Scientist: The target is bacterial 3-deoxy-manno-octulosonate cytidylyltransferase: MKTVAIIQARMNSERLPGKTLFQISGRPVLQYIIDRLIHCDGIAEIVVATSVMAENDAVDFYCIERKIACHRGPEEDVAKRFIEVLEKYGYESFVRVNGDSPLIDQRLISKGIKIFFNKNYDLVTNVFPRTYPKGQSVEVIKAESFKAAYSKMEEKDDKEHITRYFYSHSNEYEIFNFESGNYYGDIQLSVDTPRDMRVFENIIKKMDRSHWEYSYEDILRIYQNMTE

The starting nanobody, numbered sequentially along its chain, is: EVKLVESGGGLVQPGGSLRLSCAASGFTFKYTRMGWYRQTPGKQRDLVADINRFGRTNYGDSVKGRFTISRDNTKNTVYLQMNSLKPEDTAVYYCAASRRGYADYDYWGQGTQVTVSS

The predicted pose of the binder on its target:
């Protein structure tokens, strides 16, 4: 029984080109995600999934130098990249991790994985509905359910936004959503704009221990003190 | 205080086998990347093998098929099984650890001598 964490990463961002490898305090955004996943209980591997397009050669090179598993697949069919990873390694489930979430709390991922294996779910999520901050999204998906869904995906948006098919057909799947207890869904901890990058940098600068030791609650405390 | 203590080195004839052990303490072993490096006098340390937290391994070209790295997270120990030893394998073997979990090693043991001689 094995779960793979797959990081969806591309250099071509309309609002913040090159953000994946942009360095904050001497470390690329992608590496913050990897650091946190390395400290995540319940996963059996980390795979960076990117496209074959030339601008993503740098992502592949970074992963080779750091000995991080990297898979390259179709630019337009993001879902196919995930299918290819699952077929190559034979994992039973996967966690979809966005490349814009350098402060993802790995404890939430572990929680999602535990819930996933308690019952026979197709998808365990914390964004349907969202109560956690943006950038704390967890999606644990059954590999066989995703492969079956992929064969039914007709729309370009389903292939681009790989969990969209599950949410738009939620009557057909066993989906479990977990919540934070308080609503934090308007707080932006993901990195989409230069302003978000500055917020991220300022949060990192307030940390006096390894960044992966800080939970999303610790990060919220830092964030809220900054906005006084 | 991080401690890495190698054992299992010694003198062995060509074609022989040795098993090195590295006992680790002072950090959360199950998250670390562990490695074995070797060094001959006057040269830089060369990678022999490493193993990440997930059990994925990487080997230097000269030892592929002869050496096997493994880890036991319940004993905080990494092993190097060395088979079909050659005189060229003579070196000081060092255990290394990366607390970040990627291939930029922060901590090193004192080393253990392996000598392959007839």

Colleague: All structures and outcomes here are computed, not measured, and real binding may differ.

Scientist: What does R53N do to the binder's affinity?

Colleague: The prediction is that it lowers it. In CDR2, the binder's Arg53 lies against target Ile38 and hydrogen-bonds to the backbone of Ile38 and Cys40. Asparagine may be too short to reach them, though the variant has no reliable pose to inspect. We keep the starting design.

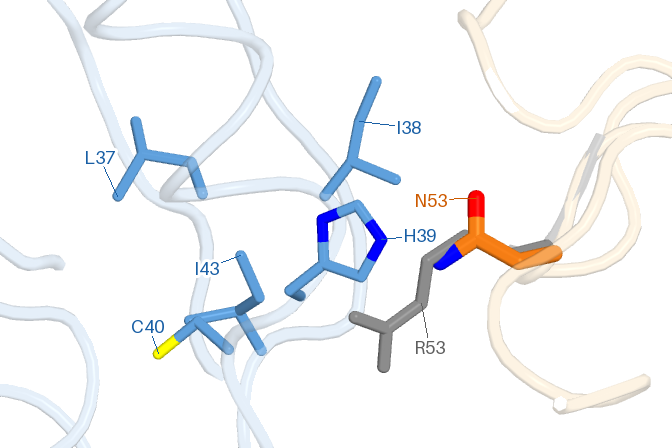
R53N overlaid on the earlier pose, with the old side chain gray, the new one orange, and target residues including Ile38 and Cys40 blue. These views use one predicted model apiece and draw its polar contacts as dashes; some don't hold up in repeat predictions, and the text doesn't count them.

Scientist: Give me a call on N58D: keep, cut, or indifferent?

Colleague: Keep; predicted binding improves. The binder's Asn58, in CDR2, already rests against target Lys67. Aspartate is nearly the same size, preserves that contact and adds a salt bridge to the lysine, which probably explains the gain. This becomes the best design so far.

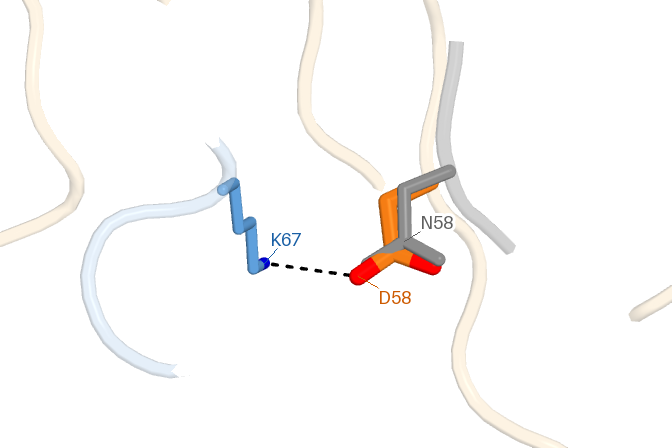
N58D beside target Lys67.

Scientist: Compare R99E with the best design so far: which binds more tightly?

Colleague: Neither; they look equivalent in the predictions. The binder's Arg99, in CDR3, only grazes target His39 and Ser210, and glutamate just brushes His39. This side chain seems too peripheral for a charge reversal to matter. Arg99 stays.

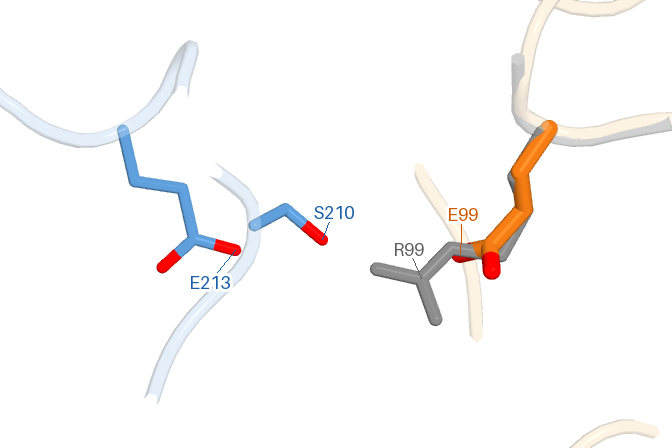
R99E with target Ser210 and Glu213.

Scientist: Judge R56W: does binding drop?

Colleague: Yes, it is predicted to drop sharply. The binder's Arg56, in CDR2, forms a salt bridge with target Glu45 and a hydrogen bond to the backbone of target Lys67. The variant's placement is uncertain, but a bulky, neutral tryptophan cannot supply that charge pairing. We retain arginine.

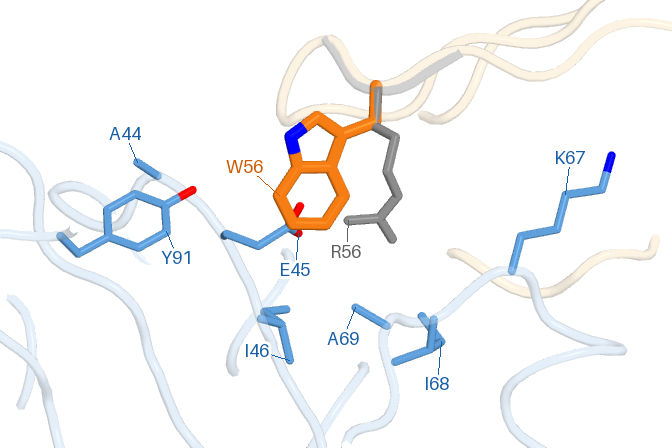
R56W overlaid on the earlier pose, near target Glu45, Lys67 and Ile68.

Scientist: How would you classify D50Y: enhancing, neutral, or detrimental?

Colleague: Highly detrimental to modelled affinity. The binder's Asp50, in CDR2, joins Asp58 in pairing with target Lys67. Tyrosine removes one of those negative charges and needs much more room. Either could hurt, and there is no dependable pose to distinguish them. Asp50 stays.

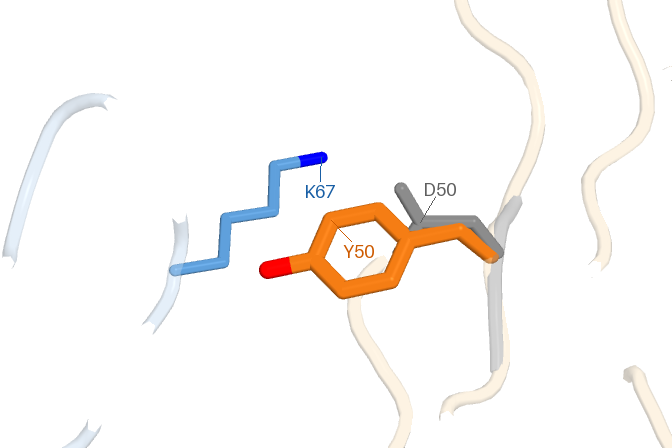
D50Y overlaid on the earlier pose, beside target Lys67.

Scientist: Quick check on R53H/F54L: gain, loss, or wash?

Colleague: A large predicted loss, so we take neither. Beside the backbone bonds made by Arg53, the binder's Phe54 covers target Ile43, Ala44, Glu45 and Ile46. Histidine has less reach than arginine, and leucine lacks phenylalanine's broad, flat face. Both may contribute, but they change together and the variant cannot be placed with confidence.

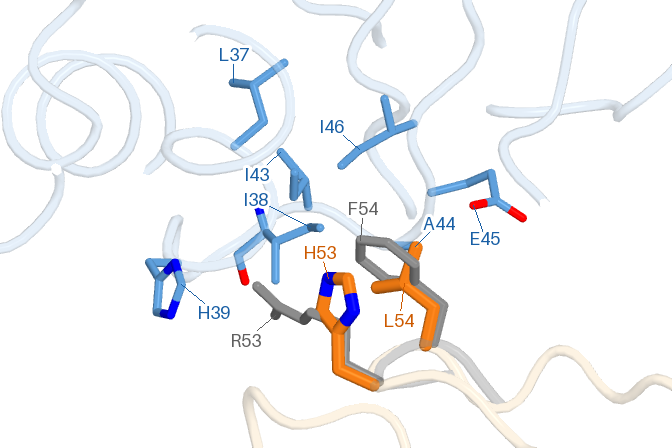
R53H/F54L overlaid on the earlier pose, near target Ile38 and Ile43 through Ile46.

Scientist: What happens to affinity with Y31N/F54L?

Colleague: It is expected to fall steeply. In CDR1, the binder's Tyr31 sits against target His39 and Asp41 and hydrogen-bonds to the latter. This pair removes two aromatic rings from the interface, plausibly costing packing, though no trustworthy pose emerges. Both mutations are dropped. F54L again has a partner, so its own cost is unknown.

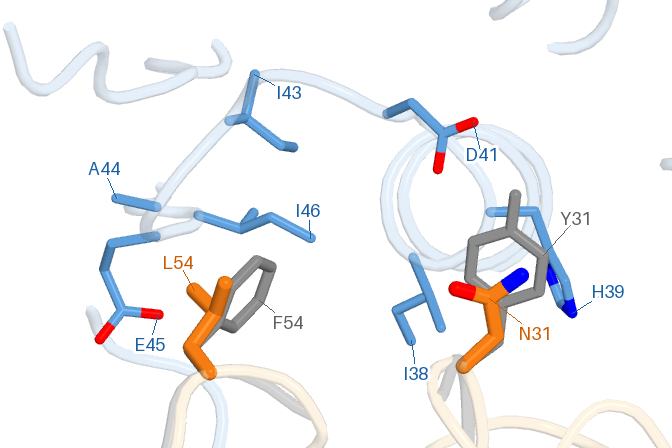
Y31N/F54L overlaid on the earlier pose, near target His39, Asp41 and Ile43 through Ile46.

Scientist: Your call on R33L/A103M: keep, cut, or indifferent?

Colleague: Keep both; computed binding improves, making this the best design so far. The binder's Arg33, in CDR1, touches target Lys67 and bonds to its backbone, whereas leucine makes no lasting contact. In CDR3, Ala103 also touches target Lys67, while the longer methionine meets target Arg66.

Elsewhere, binder Arg53 gains a hydrogen bond to the target's Ile43 backbone, the backbone of binder Arg99 bonds to target His39, and binder Arg100 settles against target Asp35. Binder Tyr102 stops packing against target Gln31. Removing a positive charge near Lys67 may help, as may the methionine's reach, but neither mutation can take the credit alone.

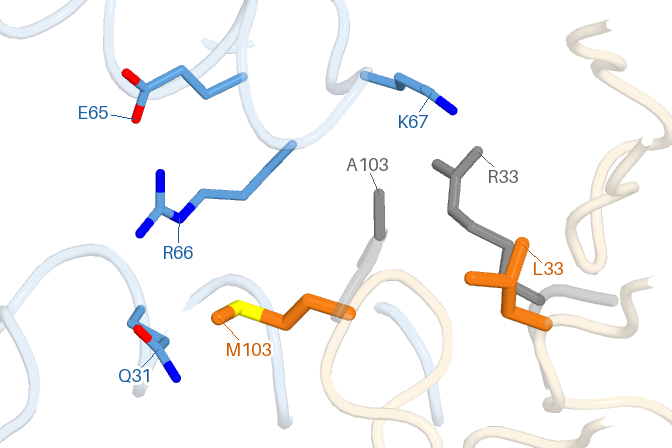
R33L/A103M with target Gln31, Glu65, Arg66 and Lys67.

Scientist: Which binds more tightly, F54K/R100F or the best design so far?

Colleague: The best design so far, by a wide predicted margin, so it stands. The binder's Arg100, in CDR3, forms a salt bridge with target Asp35 and leans on target Trp212. Phenylalanine cannot make that bridge, while lysine at binder position 54 replaces a packing ring with a flexible, charged chain. The pose is unresolved, and the two effects cannot be separated.

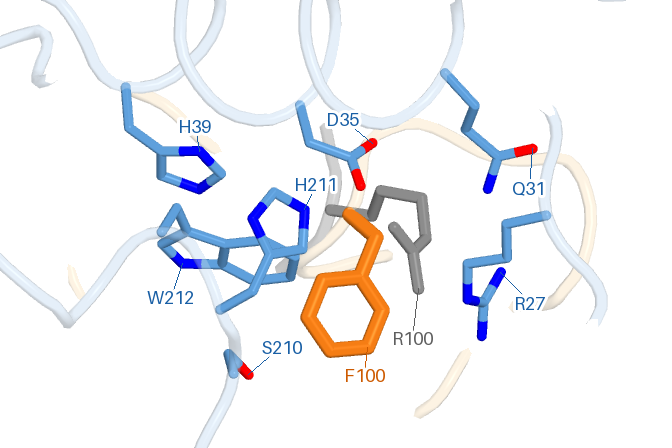
R100F overlaid on the earlier pose, near target Arg27, Asp35 and Trp212.

Scientist: Judge R100N: does binding drop?

Colleague: Yes, modelled binding drops a long way. Asparagine still touches target Trp212 but loses the salt bridge to target Asp35, and binder Tyr102 loses its hydrogen bond and packing with Asp35 too. Arginine sits near the target's positive Arg27, yet its favorable contacts apparently outweigh any repulsion. Arg100 stays.

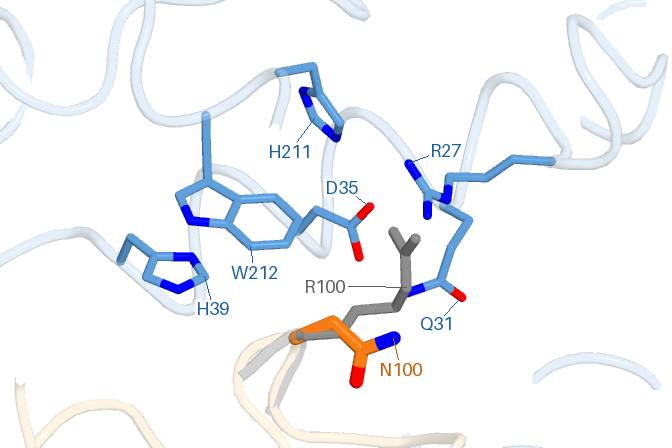
R100N with target Arg27, Asp35 and Trp212.

Scientist: Classify Y31F/M103G: enhancing, neutral, or detrimental?

Colleague: Detrimental in the prediction, so neither carries forward. The binder's Phe31 lies against target His39, Cys40 and Asp41 but lacks the hydroxyl for bonding to Asp41. Glycine gives up methionine's contact with target Arg66.

Binder Arg100 also loses its packing and salt bridge with target Asp35. Binder Tyr102 trades target Ile34 for packing and a hydrogen bond with Gln31, and binder Arg53 gains a bond to the target's Leu37 backbone. Those additions seem not to compensate, though which mutation costs more is unclear.

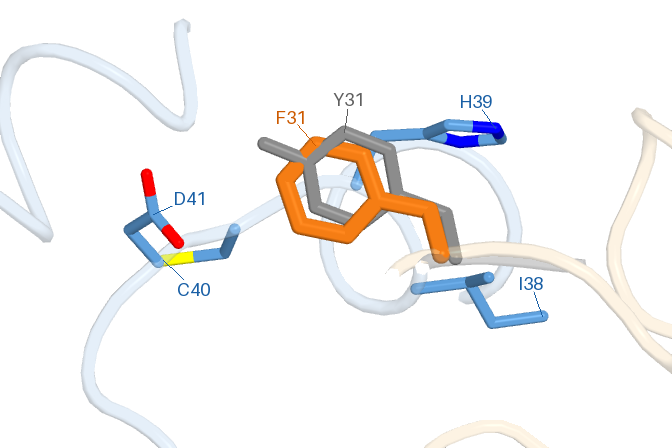
Y31F with target Ile38, His39, Cys40 and Asp41.

Scientist: Is R100S a gain, a loss, or a wash?

Colleague: A predicted loss. Like asparagine, serine keeps contact with target Trp212 while binder positions 100 and 102 both let go of target Asp35. That again suggests a need for arginine's length and charge, so we retain it. The contacts don't explain why serine suffers less than asparagine.

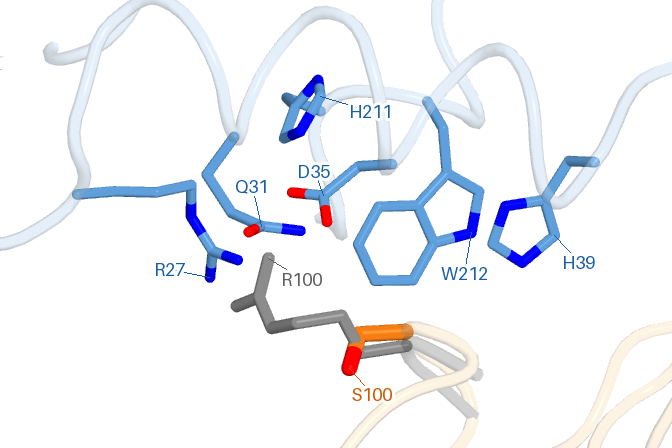
R100S with target Arg27, Asp35 and Trp212.

Scientist: What does R56Y do to affinity?

Colleague: It greatly lowers the expected affinity. No convincing pose emerges, but tyrosine, like tryptophan, cannot replace the salt bridge from binder Arg56 to target Glu45. Lost charge or an ill-fitting ring could account for both results. Arg56 stays.

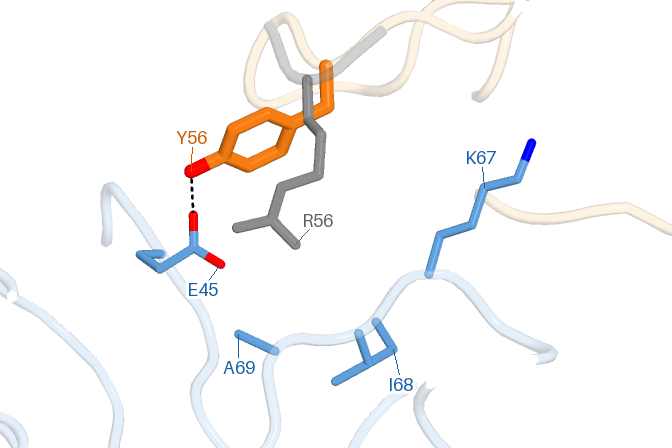
R56Y with target Glu45, Lys67, Ile68 and Ala69.

Scientist: And Y102I: keep, cut, or indifferent?

Colleague: Indifferent; computed binding is about level. The binder's Tyr102, in CDR3, contacts target Ile34, Asp35, Ile38, Arg66 and Ile68, with hydrogen bonds to Asp35 and the Gln31 backbone. Isoleucine retains only the Ile38 and Arg66 contacts, so the ring's other interactions may bring little net benefit. The mutation is not adopted.

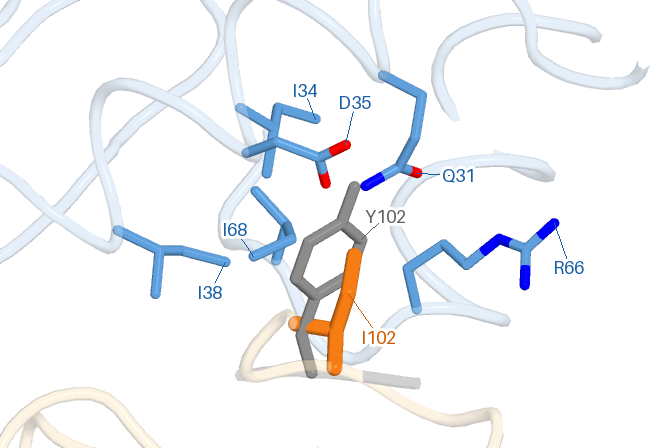
Y102I with target Gln31, Asp35, Ile38 and Arg66.

Scientist: Compare Y102T with the best design so far: which binds more tightly?

Colleague: The Y102T variant is predicted to, and we keep it. Threonine hydrogen-bonds to target Gln31 and nestles against target Ile38, Arg66 and Ile68. Binder Tyr31 also gains packing with target Ile38, and binder Arg56 with target Lys67. Threonine is branched like isoleucine but smaller and carries a hydroxyl, which may suit this partly polar patch.

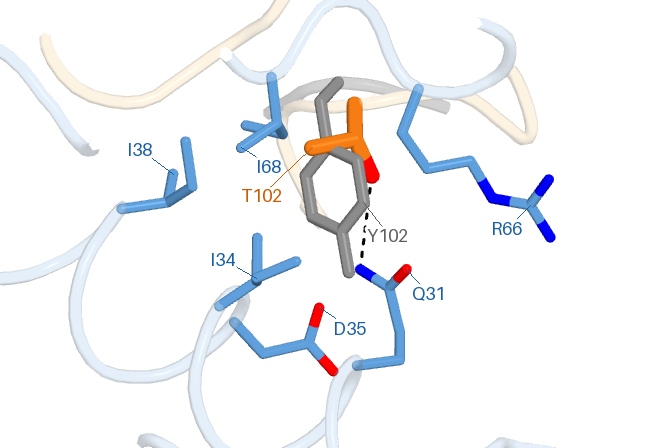
Y102T with target Gln31, Ile38, Arg66 and Ile68.

Scientist: Which design ranks best overall?

Colleague: The one carrying R33L/N58D/Y102T/A103M, with a confidently modelled interface and far better predicted binding than the start: EVKLVESGGGLVQPGGSLRLSCAASGFTFKYTLMGWYRQTPGKQRDLVADINRFGRTDYGDSVKGRFTISRDNTKNTVYLQMNSLKPEDTAVYYCAASRRGTMDYDYWGQGTQVTVSS

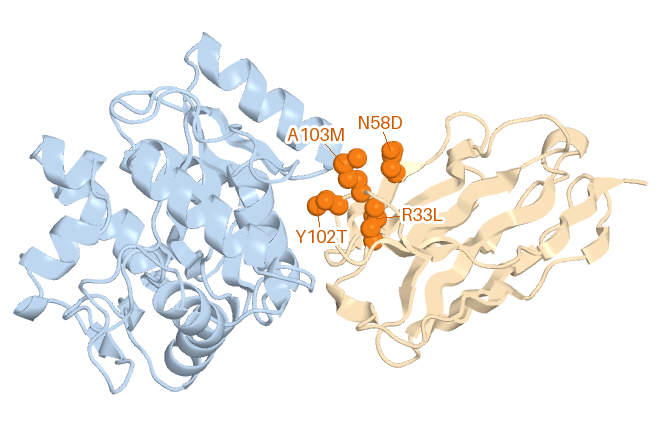
The final complex, with the target pale blue, the binder pale orange and side chains that differ from the start as orange spheres.

Scientist: So what does this target want from a binder?

Colleague: The predictions favor matched charges: binder Asp50 and Asp58 around target Lys67, Arg56 facing target Glu45, and Arg100 facing target Asp35. Binder Lys30 and Asp104 also pair with target Asp41 and Arg27, respectively, though no mutation tests them.

They also favor a long hydrogen-bond donor at binder position 53 and a small, hydroxyl-bearing threonine at 102. The binder's aromatic Tyr31 and Phe54 and nonpolar Leu33 and Met103 look useful, but that evidence comes from paired mutations. Position 99 tolerates a charge reversal.

They argue against aromatic replacements at binder positions 50 and 56, and against short, neutral side chains at 53 and 100.